The target was a C2H2-type domain-containing protein from Streptomycetaceae.

Target sequence: MGSQYGSDHAGFGCAACCAEDALVAQAHHQSHNGVRVERMIQDDSHFIVSVQRCGLCSQAFASVFTEYVDWVASQDAQYRTVLPITDAEADDLMAGRLSPHRVGALGHGRRHLQSDWPSEADKPSVYWDSGVFEVREGY

Starting binder sequence: MAKPLFDTERTIRMKKLFEKYSDRLKEEFMELIGPDELGKYGLRLKMIDLDDGSVILFVELKHRETGIRYEATVEDDEIEIERLN

Predicted complex (target, then binder):
């Protein structure tokens, strides 16, 4: 465990959940025991916001999933943003003091793990992005 | 897609329930709004679990240009559609 590996995630998470390589981080966040859902904030099929926890270091995350459903073409587009958040911010989301639609404002000064899977792509593009982001319901 | 970016047991259950009724829902919506109009609507699913173990599925359509909204309620194997606006 070296401090030199944690500099790019600004004191959030660990070498697994906040790995510099976005594909490594994504694999951890998608693994059976990598992260757990602590609370579902919004749970529609096309718009899901949850508070999640790293199973190794307990880092809290806001996970925002948006799906654009095309019933006729059957070519859904999917987008997921995983933002490291503080315990206080997680409490605000779970208590309803912070709206799931305003989570993107917490992105200021932080990285978030972004996965973009547009309709025509064979696989998602996965990368770390930075800053405020817009939360969309996909409707 | 072989593996969605994010999935929950609830979402899996809701989509399976939707798939069970999808052909009937398409037929009823196309009869109501016209066969070539269905692709112009965005789709929203919601599910409510009732105390007796049964579920209600809600399927809402919103026309991307006009904002016209319909909602199908699927309860006890019956479909009812109403216009919301």
């Amino acid at each position: 465990m070296g401090s030199q590996y944690g500099s790019d995630h600004a004191g959030f998470g660990c070498a697994a959940c906040c790995a510099e390589d976005a594909l490594v981080a994504q694999a951890h966040h998608q693994s059976h025991n990598g992260v757990r859902v602590e609370r579902m904030i919004q749970d529609d099929s096309h718009f899901i916001v949850s508070v999640q926890r790293c199973g190794l270091c307990s880092q809290a995350f806001a996970s925002v999933f948006t799906e654009y459903v095309d019933w006729v073409a059957s070519q859904d587009a999917q987008y997921r943003t995983v933002l490291p958040i503080t315990d206080a911010e997680a409490d605000d989301l779970m208590a309803g003091r912070l709206s799931p639609h305003r989570v993107g404002a917490l992105g200021h000064g932080r990285r978030h793990l972004q996965s973009d899977w547009p309709s025509e792509a064979d696989k998602p593009s996965v990368y770390w992005d930075s800053g405020v982001f817009e939360v969309r319901e996909g409707y | 897609m072989a593996k969605p970016l994010f999935d929950t047991e609830r979402t899996i259950r809701m989509k399976k329930l939707f798939e069970k009724y999808s052909d009937r829902l398409k037929e009823e919506f196309m009869e109501l709004i016209g066969p070539d109009e269905l692709g112009k609507y965005g789709l929203r699913l919601k599910m409510i679990d009732l105390d007796d173990g049964s579920v209600i599925l809600f399927v809402e359509l919103k026309h991307r240009e006009t904002g016209i909204r319909y909602e199908a309620t699927v309860e006890d194997d019956e479909i009812e559609i109403e216009r919301l606006n």

All structures and changes in binding described here were predicted by computation, and none was checked by experiment.

## Mutant 1: E60N

Binder Glu60, on the second strand, lay against target Tyr139 and hydrogen-bonded to it. E60N was predicted to be neutral, so the starting design remained the incumbent. The shorter Asn60 made no lasting contact with the target, and binder Lys62 also left Tyr139, which suggests that these contacts contributed little.

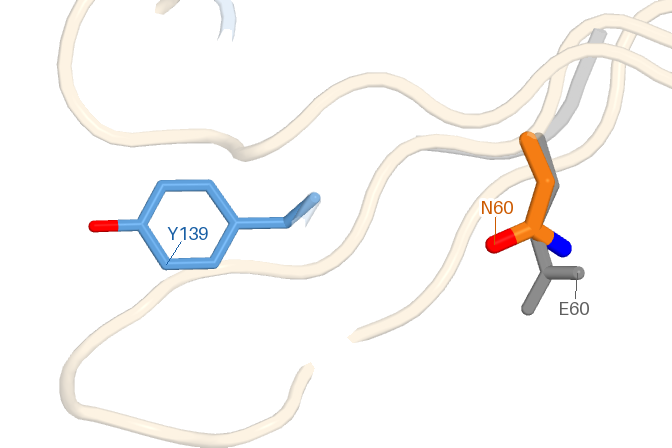
E60N near target Tyr139, with the old side chain in gray, the new one in orange and the target in blue. Here and below, any dashes link polar atoms that lie close in one sampled model; a bond that most other predictions lack is treated as absent in the text.

## Mutant 2: K15H

In the binder's first helix, Lys15 formed a salt bridge with target Glu67. Predicted affinity fell with K15H. The complex could not be modelled reliably, so the cause is uncertain, but a short, mostly uncharged histidine may suit this acidic neighbor less than a long, positive side chain does.

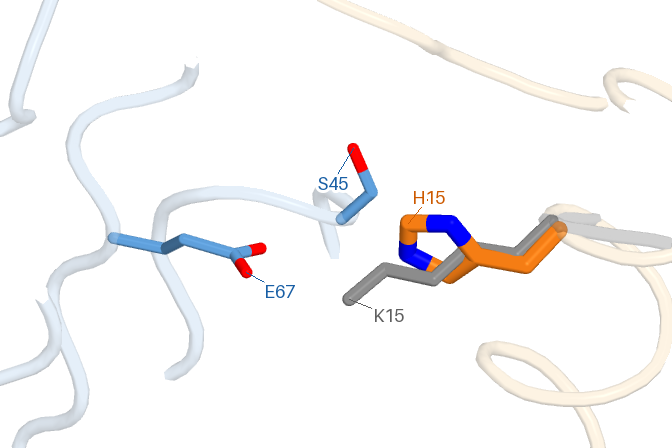
K15H, overlaid on the incumbent's pose, with target Ser45 and Glu67.

## Mutant 3: L61W

L61W enlarged a second-strand leucine, one of several binder residues gathered around target Trp71. The mutant ranked lower. No dependable binding arrangement emerged, though a second indole ring may simply have crowded the space that Trp71 occupied.

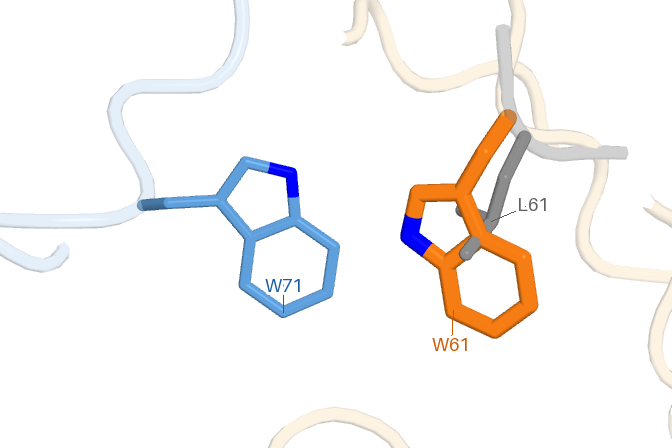
L61W beside target Trp71.

## Mutant 4: R44A

Binder Arg44, on the first strand, formed salt bridges with target Asp44 and Glu137 and rested against target His46 and Tyr139. R44A was predicted to boost binding, and this mutant became the incumbent.

Ala44 gave up the salt bridges but still touched both rings. Elsewhere, binder Thr8 gained a hydrogen bond to target Asp43 and contact with target Ile48, while the backbone of binder Leu5 lost hydrogen bonds to target Gln30 and Arg80. A small side chain perhaps let the binder settle into a better overall fit.

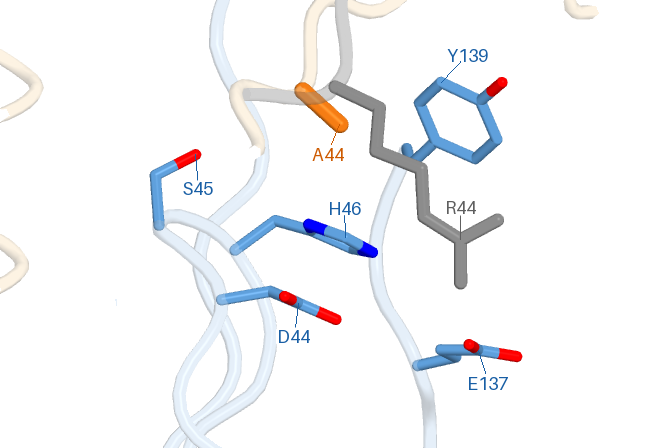
R44A among target Asp44, His46, Glu137 and Tyr139.

## Mutant 5: F6Y

F6Y added a hydroxyl to a ring in the binder's N-terminal loop that sat against target Ile48, Phe65 and Arg80. Predicted affinity rose sharply, and the incumbent became F6Y/R44A. Tyr6 preserved that packing and added a hydrogen bond to target Gln52. Reaching a polar partner from an already well-seated ring probably explains the gain, which came despite losses elsewhere, including the contact of binder Leu5 with target Arg80.

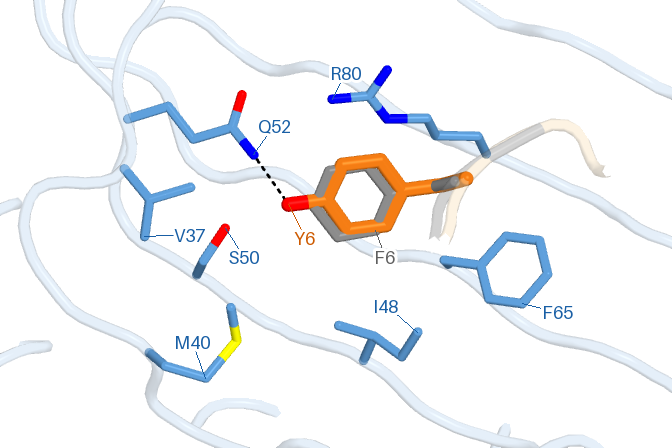
F6Y with target Ile48, Gln52, Phe65 and Arg80.

## Mutant 6: G42W

Gly42, on the binder's first strand, only grazed target Val69 and Tyr139. G42W was predicted to be deleterious. The tryptophan lay against target Tyr68, Val69 and Tyr139, and binder Arg64 gained a salt bridge to target Asp70. However, binder Leu5 parted from target Pro124, and binder Ser22 lost its hydrogen bond to target Trp71. Accommodating the large ring may have cost more than its contacts returned.

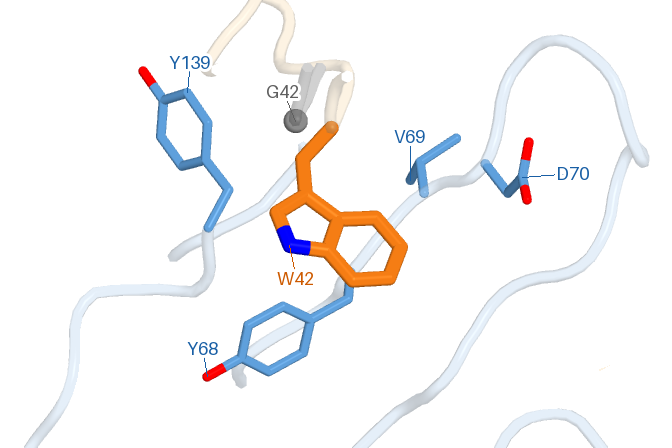
G42W alongside target Tyr68, Val69, Asp70 and Tyr139.

## Mutant 7: M1F

M1F replaced the binder's first residue, which had no stable target contact in the incumbent. This mutant ranked far lower. Phe1 reached target Val69, and the first three binder residues hydrogen-bonded to target Asp76. Meanwhile, binder Leu5 lost its packing with target Phe65 and Gln78 and its backbone hydrogen bond to Gln78. In this sequence context, attaching the tip of the loop apparently pulled Leu5 out of position.

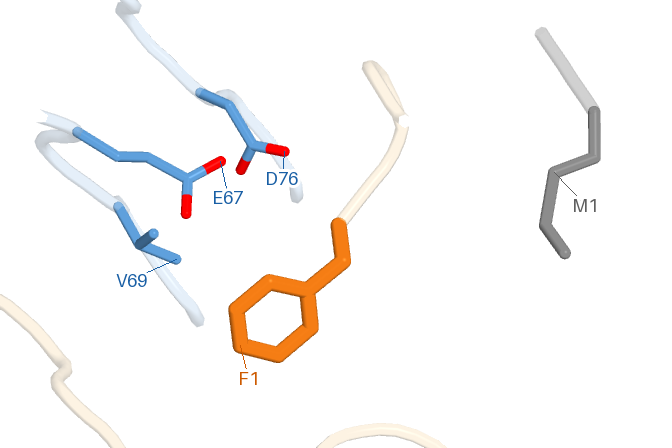
M1F near target Glu67, Val69 and Asp76, with the old binder overlaid on the new pose.

## Mutant 8: Y6G

Y6G removed the binder side chain that bonded to target Gln52 and covered target Ile48, Phe65 and Arg80. Predicted affinity was lower. Gly6 made only glancing contacts, and the salt bridge from binder Lys15 to target Glu67 also disappeared. Glycine presumably left the hydrophobic patch unfilled and made the loop more flexible.

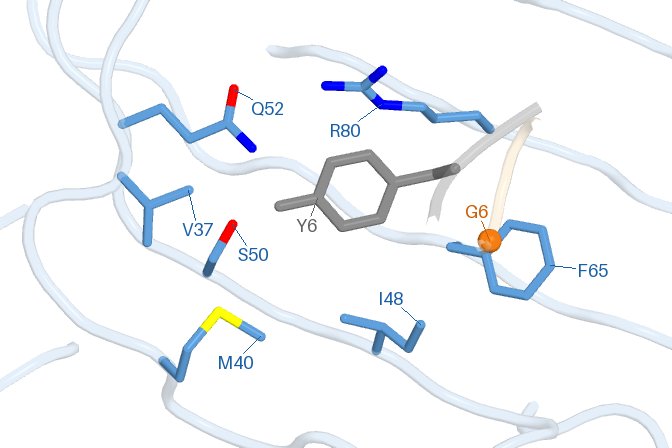
Y6G with target Ile48, Gln52, Phe65 and Arg80.

## Mutant 9: L45R

Binder Leu45, on the first strand, leaned on target Ser45 and was hydrogen-bonded to it backbone to backbone. L45R was predicted to diminish binding greatly. The modelled complex was too uncertain to reveal new contacts. One possibility is that a long, charged side chain could not fit where the two backbones approached so closely.

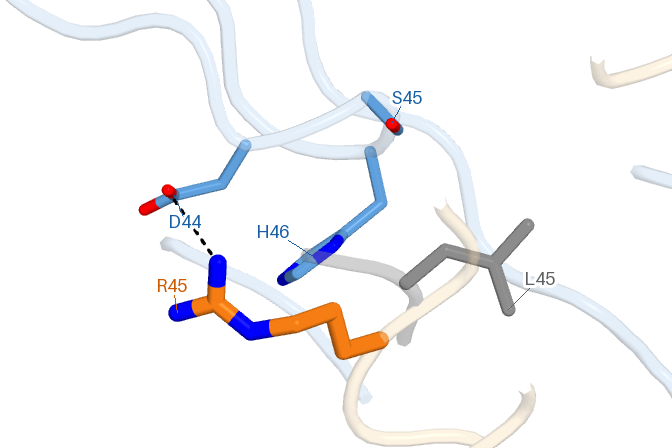
L45R next to target Asp44, Ser45 and His46.

## Mutant 10: T11D

Thr11, in the binder's first helix, rested on target Ile48. With T11D, predicted affinity fell steeply. Asp11 lost that contact and merely brushed target Ser45. Aspartate lacks threonine's methyl group, and its charge was probably unwelcome beside a hydrophobic residue and near target Asp43 and Asp44.

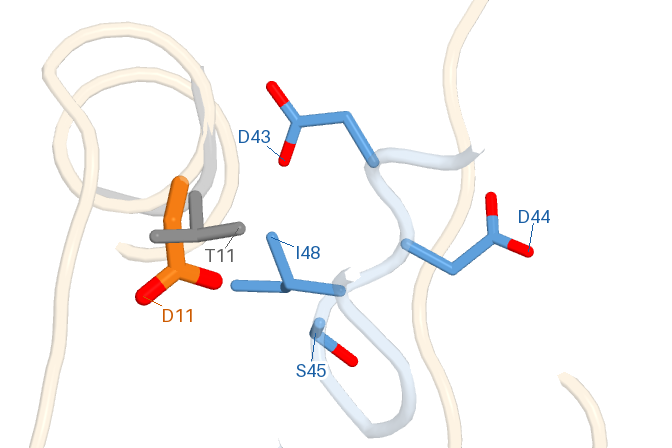
T11D with target Asp43, Asp44, Ser45 and Ile48.

## Mutant 11: R10K/G42W/R64K

Binder Arg10, in the first helix, hydrogen-bonded to the backbone of target Asp43, while binder Gly42 and the loop residue Arg64 skimmed the surface around target Val69. R10K/G42W/R64K ranked lower than the incumbent.

Lys10 still touched Asp43 but lost the hydrogen bond, Trp42 spread over target Tyr68 to Asp70 and Tyr139, and Lys64 formed a salt bridge with Asp70. Binder Leu5 lost packing with target Gln78, Tyr79 and Ser115. That disturbance may have outweighed the gains, although the shares of the three substitutions cannot be separated.

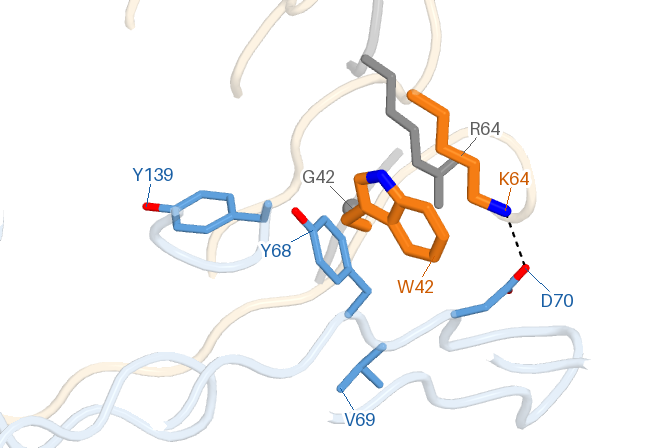
G42W/R64K with target Tyr68, Val69, Asp70 and Tyr139.

## Mutant 12: L38V

L38V shortened a binder loop residue that contacted target Trp71 and Val72. The substitution was predicted to be strongly deleterious. Val38 reached only Trp71, and binder Leu45 lost its backbone pairing with target Ser45, contacting target His46 and Val69 instead. Leucine's extra reach seems to have helped position the binder well beyond this loop.

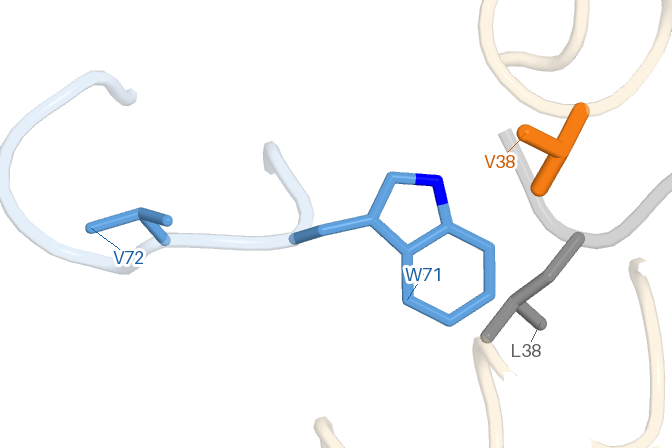
L38V beside target Trp71 and Val72.

## Mutant 13: K15Y/G42W/E60D

K15Y/G42W/E60D changed the binder's salt-bridge partner for target Glu67, the glycine near target Val69 and the glutamate bonded to target Tyr139. Predicted affinity was much lower. Tyr15 lay on target Ser45, Trp42 covered target Tyr68 to Asp70, and Asp60 retained the Tyr139 contacts. Binder Leu5 came away from target Phe65 and Gln78. This displacement and the lost charge at position 15 are plausible causes, but neither was isolated.

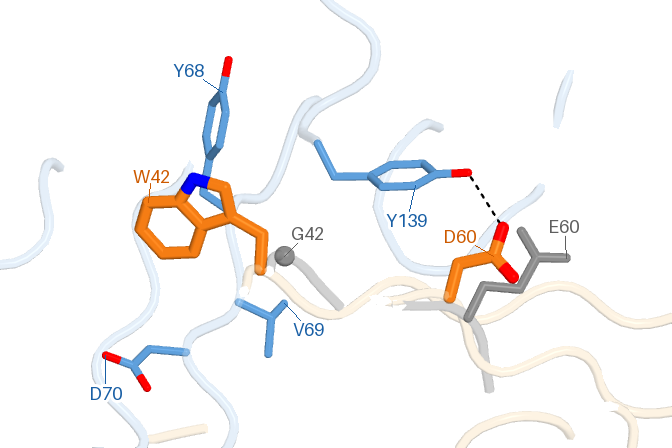
G42W/E60D with target Tyr68, Val69, Asp70 and Tyr139.

## Mutant 14: M1F/P4V/K15R

In the incumbent, Met1 lacked a steady partner, the loop residue Pro4 lightly touched target Gln78, and Lys15 paired with target Glu67. M1F/P4V/K15R was predicted to be beneficial, and all three substitutions were carried forward.

Phe1 nestled against target Val69, Trp71, Ser74 and Asp76, and binder Lys3 gained a salt bridge to Asp76. Val4 made only faint contacts, and Arg15 scarcely reached Glu67, so that salt bridge was evidently dispensable here. In contrast to M1F alone, binder Leu5 kept its hold on target Phe65 and Gln78. Replacing the rigid proline may have let the loop seat Phe1 and Leu5 together, but neither P4V nor K15R was tested singly.

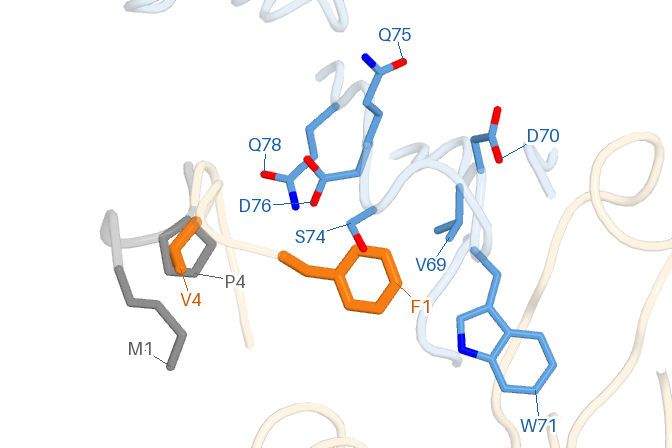
M1F/P4V near target Val69, Trp71, Ser74, Asp76 and Gln78, with the old binder overlaid on the new pose.

## Mutant 15: A2G

Ala2, in the binder's N-terminal loop, made marginal contact with target Asp76. A2G left predicted affinity essentially unchanged and was not retained. Gly2 was just as peripheral, which suggests that the methyl group mattered little. A backbone hydrogen bond between binder Leu43 and target Tyr139 disappeared without evident cost.

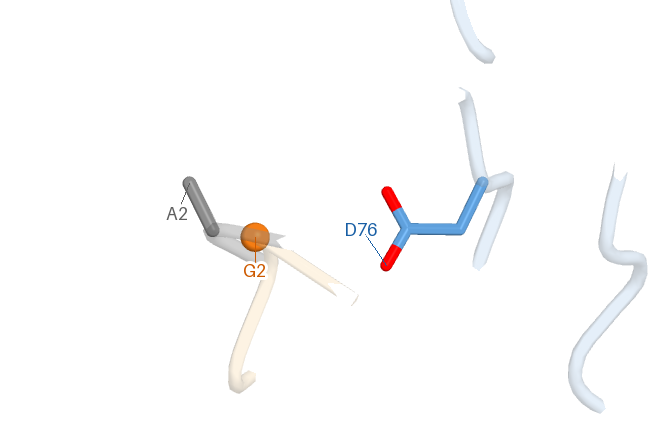
A2G near target Asp76.

## Mutant 16: K3M/G39K/E60Y

Binder Lys3 formed a salt bridge with target Asp76, hydrogen-bonded to the backbones of target Asp76 and Ser119, and touched target Gln78 and Trp117. Binder Gly39, in a loop, grazed target Asp70 and Val72, and binder Glu60 bonded to target Tyr139. K3M/G39K/E60Y ranked far lower.

Met3 retained only Trp117, Lys39 leaned on Val72, and Tyr60 touched Tyr139 without a hydrogen bond. Losing the polar network of Lys3 is a likely cause, though the other substitutions may have contributed.

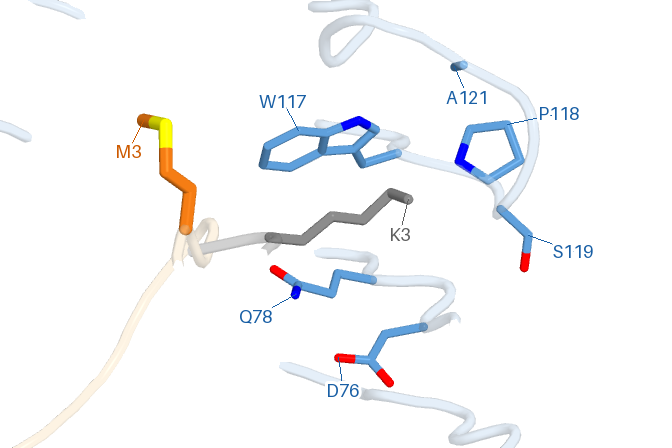
K3M among target Asp76, Gln78, Trp117 and Ser119.

## Mutant 17: F18L

Phe18, in the binder's first helix, pressed against target Trp71. F18L was predicted to diminish binding severely. Leu18 hardly reached the indole, and binder Leu43 lost its backbone hydrogen bond to target Tyr139. Hydrophobic character alone seemed insufficient, and the size and flat shape of the aromatic ring probably mattered.

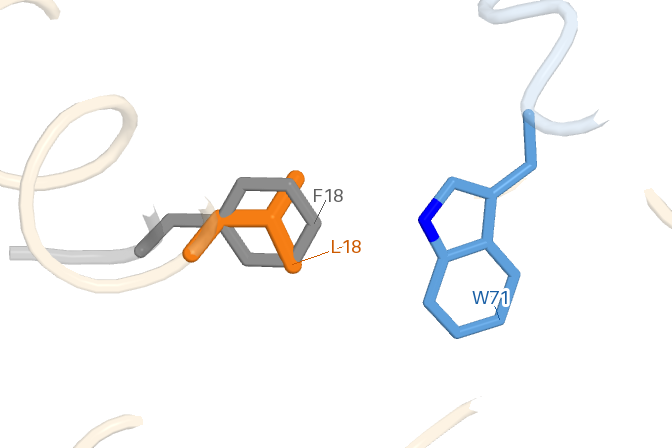
F18L beside target Trp71.

## What the predictions favored

The best design was mutant 14, which carried M1F/P4V/F6Y/K15R/R44A and had a far higher predicted affinity than the starting binder.

Final binder sequence: FAKVLYDTERTIRMRKLFEKYSDRLKEEFMELIGPDELGKYGLALKMIDLDDGSVILFVELKHRETGIRYEATVEDDEIEIERLN

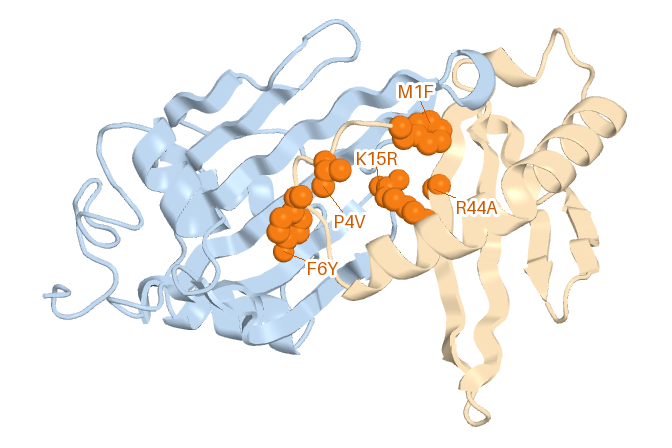
The final complex, with the target in pale blue, the binder in pale orange and the side chains changed by M1F/P4V/F6Y/K15R/R44A as orange spheres.

The predictions favored a closely fitted pocket for target Trp71, lined by binder Phe18, Leu25, Lys26, Phe29, Leu38, Leu43 and Leu61. Smaller side chains at 18 or 38 and a larger one at 61 were disfavored.

They also favored a well-seated N-terminal binder loop, with Leu5 against target Phe65 and Gln78, a tyrosine at 6 reaching target Gln52, and a lysine at 3 paired with target Asp76. Phenylalanine at 1 was favored only in the company of Val4 and Arg15.

Elsewhere on the binder, the preferred residues were a small one at 44, glycine over tryptophan at 42, leucine over arginine at 45, threonine over aspartate at 11, and probably a long, positive side chain at 15. Positions 2 and 60 tolerated the smaller residues tried there singly. Across the interface, the predictions argued against changes that altered the fit around target Trp71 or won new contacts while unseating binder Leu5.